# Mutations in a nanobody directed at a RelE/ParE family toxin

The binder covers a surface formed by helices and a short stretch of strand, where hydrophobic side chains lie among polar and charged ones. That surface belongs to a Bacteroidota toxin of the RelE/ParE family, from a type II toxin-antitoxin system.

Target sequence: MYSLNIRLLAKEDIQEIVDYYDEKVPTVTDKFLTALFSDIELLKKNPLLFEKKYRDTRVRFMKHFPFGVHYRLVNNKVEILAVLHTSRNPKIWEER

Starting nanobody (VHH): EVQLVESGGGLVQAGGSLRLSCVASGITIGDHVMAWYRQPPGNERDWVATIADNLELYADSVKGRFTVSRDNAKNTLYLQMNSLEPEDTATYYCWDYRSKIWGQGTLVTVSS

This is the structural model for those sequences.
């Protein structure tokens, strides 16, 4: 089991999503967080499960939400780099 | 086996403060993503706050009033509740996202 580090931009991404759901559909916020942290637990157990998409960054596409969890394995830590809507331009991913 | 035991609930006047504790066994809470939920009388369980390594998230209804924290040495999760309102009356539960285990709950009653 690897340790976890959520980078600042990823924290901001998660907070934006939570704020959106709290405003629009509050009952969905809980489901989103449960799904997100279930995915993060999977990554902590097996960070190599998903293929690299750009440079050393891998993406887990959430099963029931339109977001991808972008991460790297760095110094035995799973580093969460971003949580981005799947319709975003892939070139934006590479700049993060 | 994983066990979570909440405590610190009770009766408090509106405007007052309480600190809830959740003592864990069978896990090391510093390695887990943990949360607080609450169930108002006759209602469904609502998300309150989540803590990960370096991330704290709060429901809009409690932002600025509640603080989630943990003491890894005591394997204990905390919820500091300030400026309590009657609408905060609920049974409060801690939750572990990895093991998917709830505690037994601790009742908080806020009187006007």
């Amino acid at each position: 089991m690897y340790s976890l580090n959520i980078r600042l931009l990823a924290k901001e991404d998660i907070q934006e999503i939570v704020d959106y759901y709290d405003e629009k559909v509050p009952t969905v916020t809980d489901k989103f967080l449960t799904a997100l942290f279930s995915d993060i637990e999977l990554l902590k157990k097996n960070p190599l499960l998903f293929e690299k998409k750009y440079r050393d960054t891998r993406v887990r596409f959430m099963k029931h939400f339109p977001f991808g969890v972008h991460y790297r394995l760095v110094n035995n830590k799973v580093e969460i780099l971003a949580v981005l809507h799947t319709s975003r331009n892939p070139k934006i991913w590479e700049e993060r | 086996e994983v066990q979570l035991v909440e405590s610190g609930g009770g009766l408090v006047q509106a405007g007052g403060s309480l600190r809830l504790s959740c003592v864990a066994s069978g896990i090391t809470i510093g390695d887990h993503v943990m949360a607080w939920y609450r169930q108002p009388p006759g209602n469904e369980r609502d998300w309150v706050a989540t803590i990960a390594d370096n991330l704290e998230l709060y429901a809009d209804s409690v932002k600025g009033r509640f603080t989630v924290s943990r003491d890894n040495a005591k394997n204990t999760l905390y919820l500091q509740m300030n400026s309590l309102e009657p609408e905060d009356t609920a049974t409060y539960y801690c939750w572990d996202y990895r093991s998917k285990i709830w505690g037994q709950g601790t009742l908080v009653t806020v009187s006007s």

All structures and changes in binding described here are computed, not measured. Numbering runs sequentially along each chain and follows no antibody scheme. Each candidate is built from and compared with the baseline, the best design up to that point.

## D53Y and Y58L

D53Y and Y58L on the target: probable improvement. In CDR2, Asp53 only grazes the target's Leu4 and Asn5, whereas Tyr53 rests against Leu4 and Lys44. Binder position 58 stays peripheral. The larger ring plausibly covers more surface, although the mutations are not tested separately. Both are carried forward.

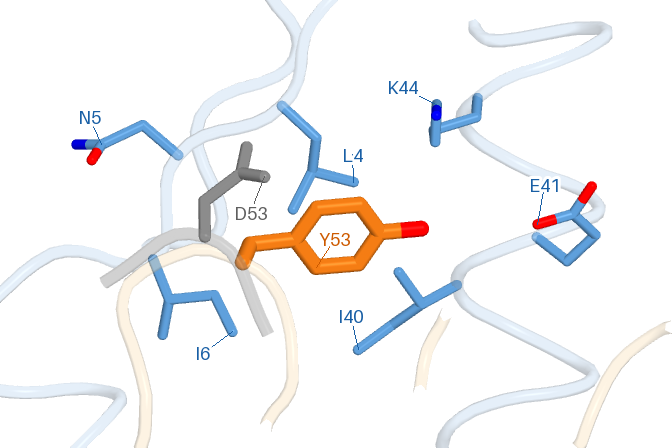
D53Y near target Leu4 and Lys44, with the old side chain gray, the new one orange and target residues blue. In every panel, a dashed line is a polar contact in that particular model; a bond that most other predictions lack is treated as absent in the text.

## Y53F, N54H, L55I and L57E

The Y53F/N54H/L55I/L57E variant is thought to leave this binder far less able to bind the target. No reliable complex emerges. In the baseline, Asn54 hydrogen-bonds to the target's strand, and Leu57 lies against target Ile14, Gln15 and Leu33, a largely nonpolar setting that may disfavor glutamate. The baseline stands.

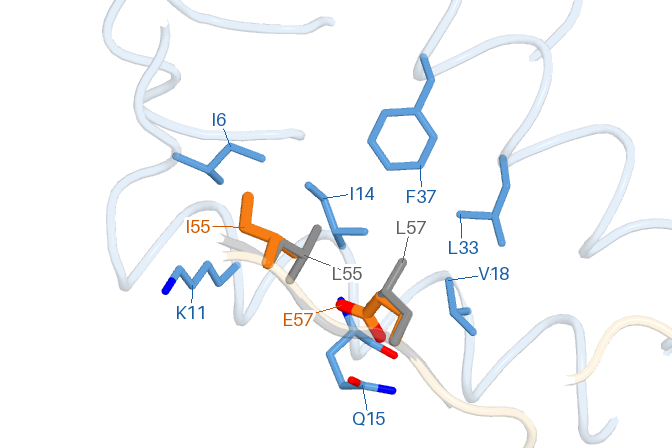
L55I and L57E overlaid on the baseline pose, near target Ile6, Ile14 and Leu33.

## E56Y and Y97R

With E56Y and Y97R, this binder is predicted to grip the target far worse. Baseline Glu56 in CDR2 scarcely reaches target Gln15, while Tyr97 in CDR3 leans on target Thr34. The candidate cannot be placed with confidence, so contacts do not explain the loss. Neither mutation is kept.

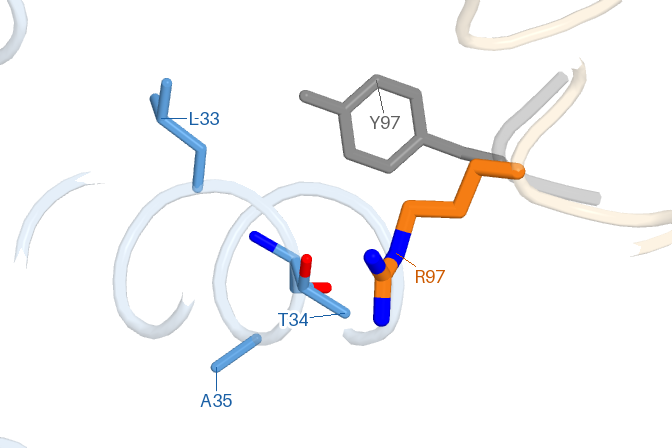
Y97R overlaid on the baseline pose, near target Leu33 and Thr34.

## V33M, T50A, L55V and R98W

V33M, T50A, L55V and R98W on the target: probable large impairment. Binder Met33, Val55 and Trp98 all touch target Phe37, but Ala50 loses that contact, and the salt bridge from Arg98 to target Glu41 disappears. The added nonpolar contact apparently cannot offset these losses, and the candidate is dropped.

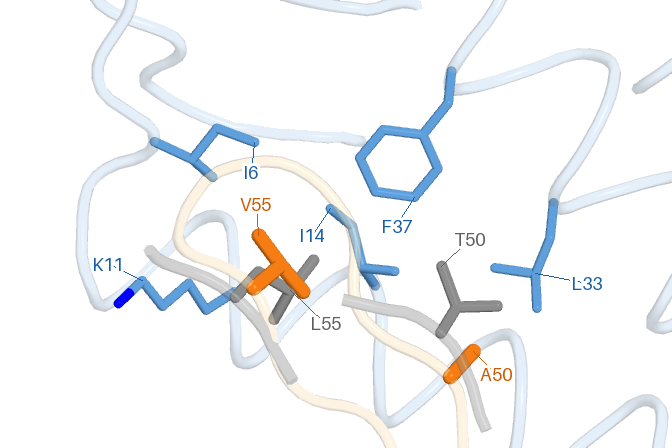
L55V and T50A with target Ile6, Leu33 and Phe37.

## T50I and Y53F

The T50I/Y53F variant is expected to leave this binder much less able to bind the target. Its placement is uncertain. Isoleucine might crowd target Phe37 where Thr50 fits, and phenylalanine removes the hydroxyl of binder Tyr53, but either could be responsible. The baseline is unchanged.

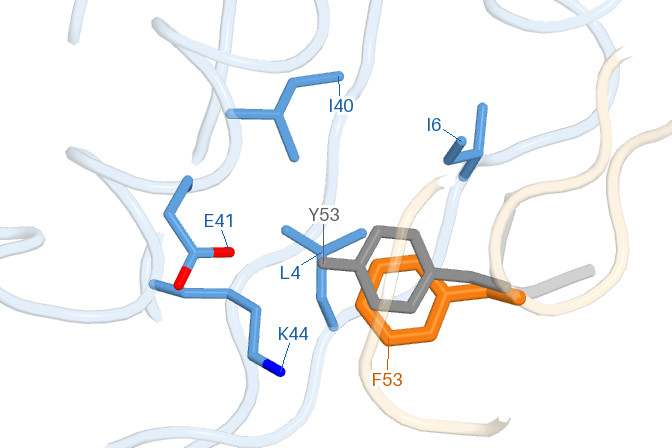
Y53F overlaid on the baseline pose, near target Leu4, Glu41 and Lys44.

## N54Q and L57I

With N54Q and L57I, this binder is modelled as gripping the target far worse. Asn54 hydrogen-bonds to target Asn5, Ile6 and Lys11, while the longer Gln54 merely brushes that site. Ile57 meets target Val18 in place of Ile14, Gln15 and Leu33. Both mutations conserve chemistry, suggesting that length or branching matters here. Neither is retained.

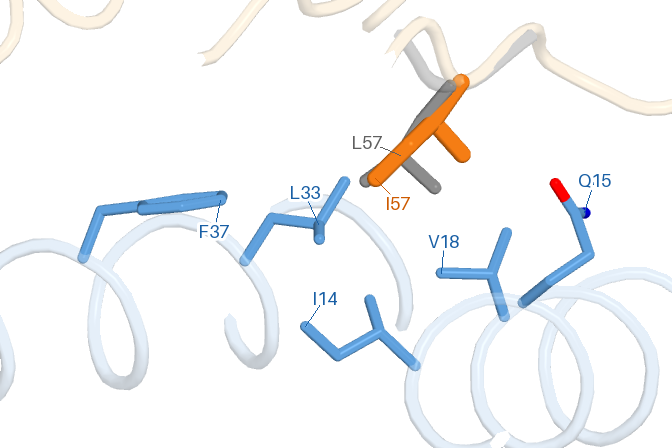
L57I with target Ile14, Gln15, Val18 and Leu33.

## A52H and N54L

A52H and N54L on the target: probable impairment. His52, like alanine, touches target Phe37. Leu54 lies along target Leu4, Asn5 and Ile6 and keeps the backbone hydrogen bond to Lys11, but cannot make asparagine's side-chain bonds. Packing seems an incomplete substitute, and the baseline stands.

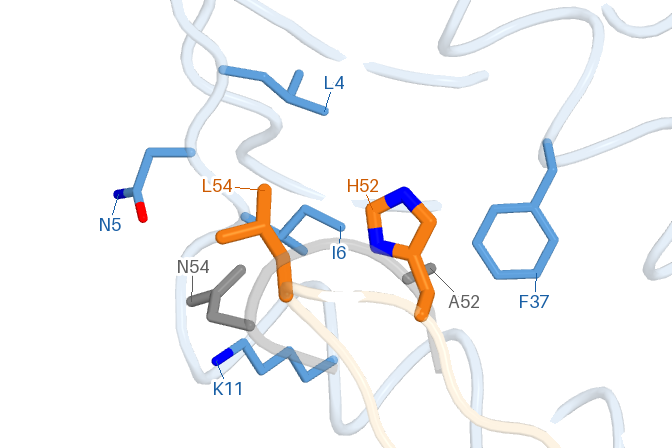
N54L and A52H with target Asn5, Ile6 and Phe37.

## Y53D, L55I, Y97L and R98N

The Y53D/L55I/Y97L/R98N variant is predicted to leave this binder about as able to bind the target as before. Asp53 forms a salt bridge with target Lys44, Ile55 adds contact with target Phe37, and Leu97 still meets target Thr34. Asn98 gives up the salt bridge to target Glu41. Gains and losses may cancel; the candidate is not adopted.

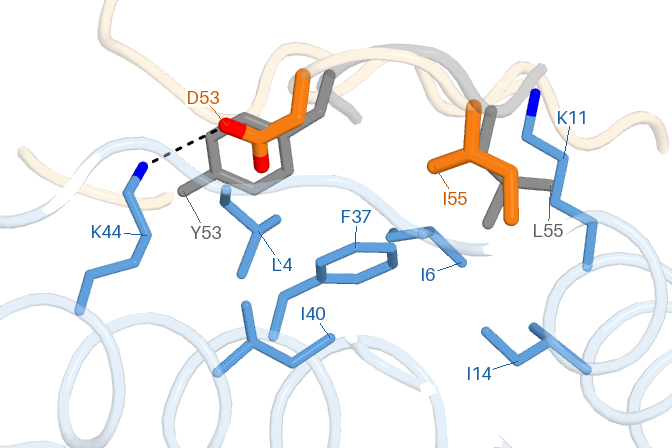
L55I and Y53D with target Leu4, Phe37 and Lys44.

## Y53T and L55I

With Y53T and L55I, this binder is expected to grip the target far worse. The pose shifts: Thr53 has no lasting contact, and Ile55 leaves target Ile6, Lys11 and Ile14. Because L55I is tolerated in the preceding candidate, threonine is the likelier cause, perhaps offering neither tyrosine's reach nor aspartate's charge. The pair is discarded.

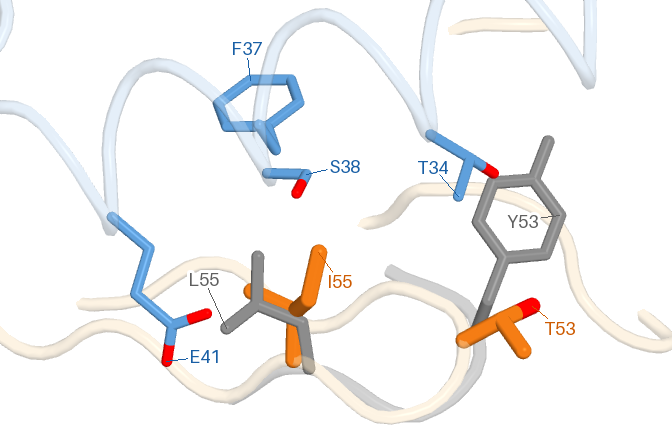
L55I and Y53T near target Thr34 and Phe37, with the baseline binder overlaid on the candidate's pose.

## D31R and T50V

D31R and T50V on the target: probable impairment. In CDR1, Asp31 lightly touches target Lys44, whereas Arg31 finds no stable partner. Val50 still meets target Phe37, but the binder sits differently. Repulsion from the lysine or loss of threonine's hydroxyl may contribute. The baseline remains.

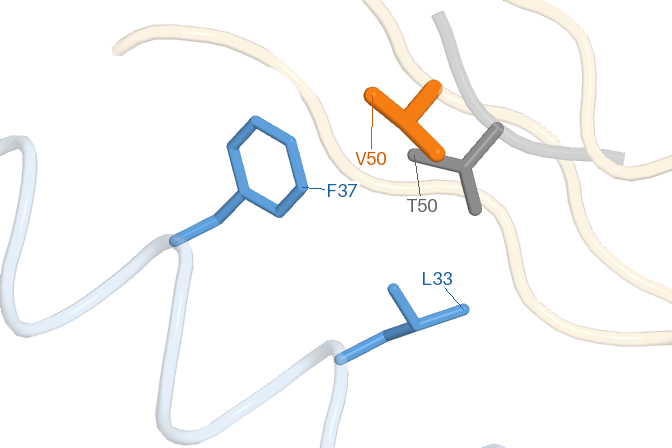
T50V with target Leu33 and Phe37.

## H32N and L55I

The H32N/L55I variant is predicted to leave this binder better able to bind the target. CDR1 position 32 makes no persistent contact in either form, and Ile55 keeps target Ile6 and Lys11 while losing Ile14. Nearby, binder Tyr53 exchanges target Lys44 for Phe37 and Ile40, so the benefit may come indirectly from a resettled CDR2. Both mutations enter the baseline.

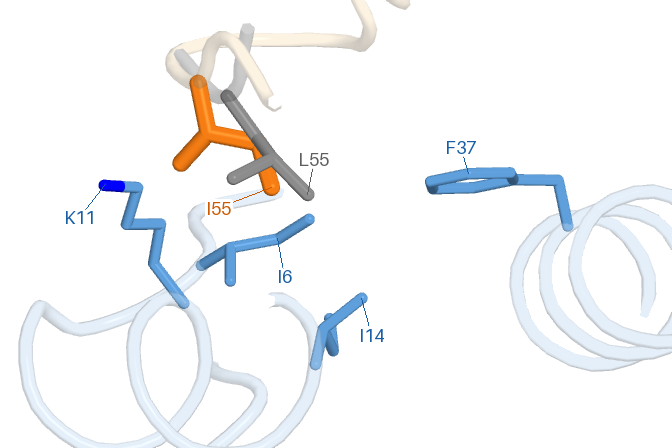
L55I with target Ile6, Lys11, Ile14 and Phe37.

## Y53D and L58Y

With Y53D and L58Y, this binder is computed to grip the target far worse. Both restore starting residues. Asp53 hydrogen-bonds to the backbone of target Leu4 but forfeits tyrosine's contacts with Phe37, Ile40 and Glu41. Binder position 58 keeps its backbone bond to target Gln15, which points to position 53 as the likelier cause. Neither reversion is kept.

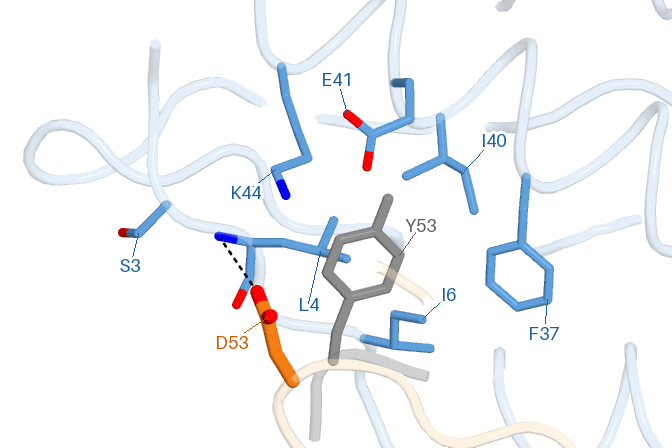
Y53D with target Leu4, Phe37, Ile40 and Glu41.

## Y53T, N54E, L57I and L58Y

Y53T, N54E, L57I and L58Y on the target: probable large impairment. Thr53 retains only target Leu4, Glu54 disengages from the strand, and Ile57 loses target Lys11 and Phe37. A new salt bridge from binder Asp31 to target Lys44 apparently cannot compensate for the thinner CDR2 interface. The baseline stands.

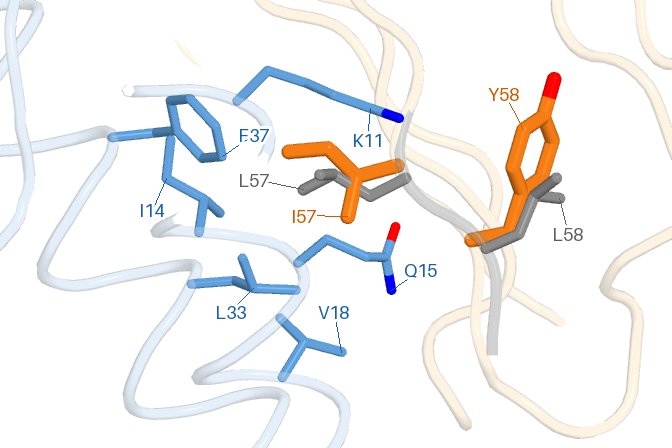
L57I and L58Y with target Ile14, Gln15 and Phe37.

## E56V and L58I

The E56V/L58I variant is expected to leave this binder roughly as able to bind the target. Binder position 56 only skims target Lys11 and Gln15 either way, and position 58 bonds to Gln15 through its backbone. Neither side chain appears to contribute much, and neither mutation is adopted.

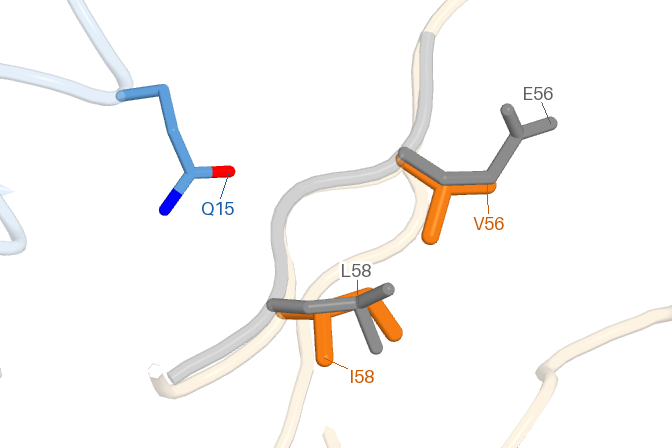
L58I and E56V with target Gln15.

## Y53W, N54W, E56Y and L57T

With Y53W, N54W, E56Y and L57T, this binder is predicted to grip the target worse. In an altered pose, Trp53 covers target Leu36, Phe37 and Ile40, while Trp54 hydrogen-bonds to target Gln15 instead of the strand. Thr57 moves to target Asp22 and Thr29. The bulky rings may displace the loop from a better fit. The candidate is set aside.

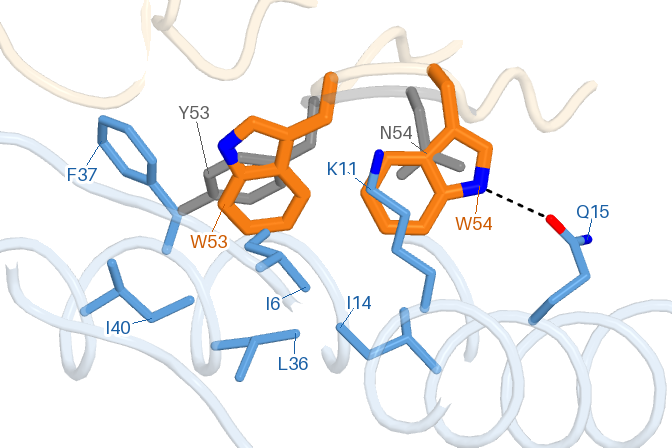
Y53W and N54W near target Gln15, Phe37 and Ile40, with the baseline binder overlaid on the candidate's pose.

## A52S, Y53M, N54Y and L58Y

A52S, Y53M, N54Y and L58Y on the target: probable large impairment. Met53 holds none of tyrosine's contacts. Tyr54 reaches target Lys44 but abandons the hydrogen bonds to Asn5 and Ile6, and binder Arg98 loses its salt bridge. These losses plausibly outweigh the new contacts, and the baseline is unchanged.

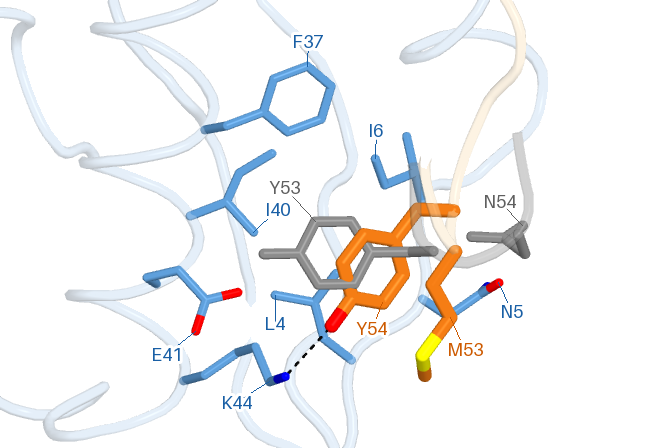
N54Y and Y53M with target Leu4, Asn5, Ile6 and Lys44.

## G30S, V33T, Y97D and R98N

The G30S/V33T/Y97D/R98N variant is predicted to leave this binder better able to bind the target. In CDR1, Ser30 has no regular partner and Thr33 preserves contact with target Phe37. In CDR3, Asp97 still touches target Thr34, and Asn98 replaces the salt bridge to target Glu41 with a hydrogen bond. Binder Asp31 now pairs with target Lys44, possibly helped by removal of arginine's positive charge. No mutation can be credited alone, and all are carried forward.

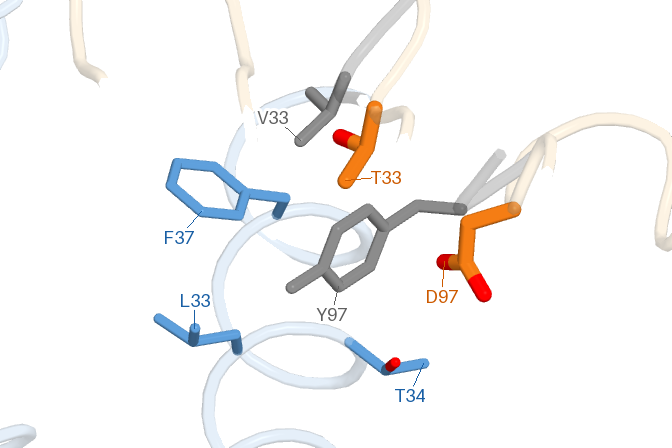
Y97D and V33T with target Leu33, Thr34 and Phe37.

## A52S and N54H

With A52S and N54H, this binder is expected to grip the target far worse. Ser52 stays against target Phe37. His54 keeps the hydrogen bond to the backbone of target Ile6 but loses those to Asn5 and Lys11, and the salt bridge from binder Asp31 disappears. The ring may fit this polar site less well than an amide. Neither mutation is retained.

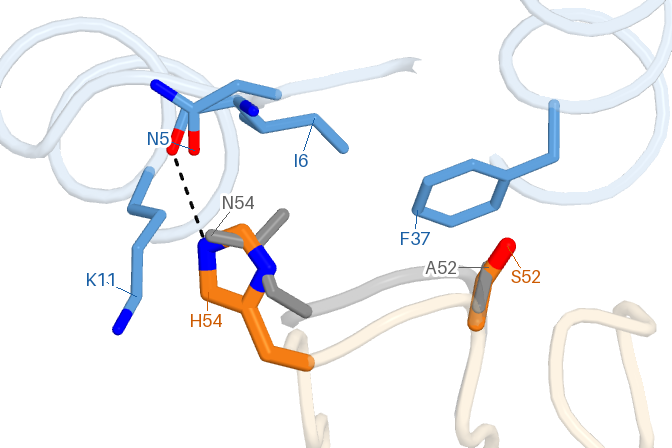
N54H and A52S with target Asn5, Ile6, Lys11 and Phe37.

## I55A, L57V, N98Q and K100I

I55A, L57V, N98Q and K100I on the target: probable large impairment. No dependable pose is found. Baseline Ile55 and Leu57 together cover target residues including Ile6, Ile14, Val18, Leu33 and Phe37, so shortening both probably removes central packing, though the CDR3 mutations may also contribute. The baseline stands.

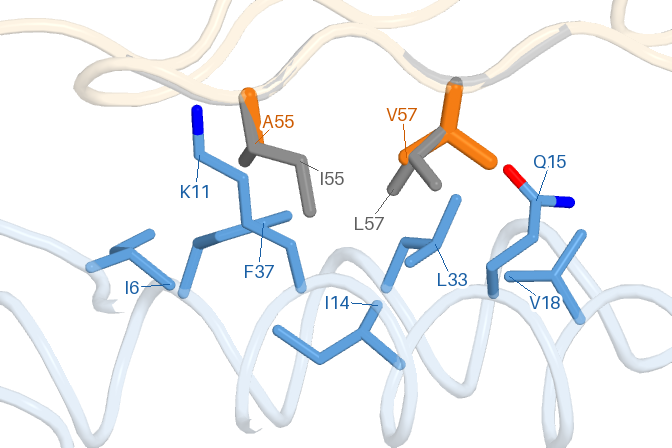
L57V and I55A overlaid on the baseline pose, near target Ile6, Ile14 and Phe37.

## The resulting design

The best design carries G30S, H32N, V33T, D53Y, L55I, Y58L, Y97D and R98N. It is predicted to bind far better than the starting nanobody, and its interface is modelled with confidence.

Final sequence: EVQLVESGGGLVQAGGSLRLSCVASGITISDNTMAWYRQPPGNERDWVATIAYNIELLADSVKGRFTVSRDNAKNTLYLQMNSLEPEDTATYYCWDDNSKIWGQGTLVTVSS

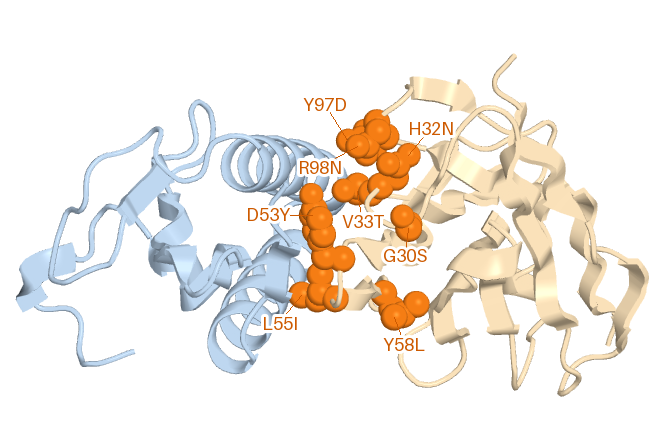
The final complex, with the target pale blue, the binder pale orange and side chains that differ from the start as orange spheres.

## What the target wants from a binder

The predictions favor an interface centered on CDR2. Binder positions 55 and 57 suit sizeable aliphatic side chains, here isoleucine and leucine, over the hydrophobic patch around target Ile14 and Phe37. Position 53 suits tyrosine, which spans target Leu4, Ile40 and Lys44. Position 54 suits asparagine, whose short amide hydrogen-bonds to target Asn5 and the Ile6 backbone.

Around this center, the binder's small Thr33 and Ala52 meet target Phe37, and framework Trp47 covers target Val18 and Leu33. The favored rim is polar and complementary: binder Asp31, Tyr37, Lys63 and Asn98 pair with target Lys44, Asp30, Asp19 and Glu41, respectively. Binder positions 56 and 58 appear more permissive.

The predictions disfavor replacing binder Thr50, Ala52, Asn54 or Leu57, even conservatively, as well as shortening position 55 or placing threonine at 53. Every such candidate fares worse, but each carries several mutations, so these preferences are inferred from recurring patterns.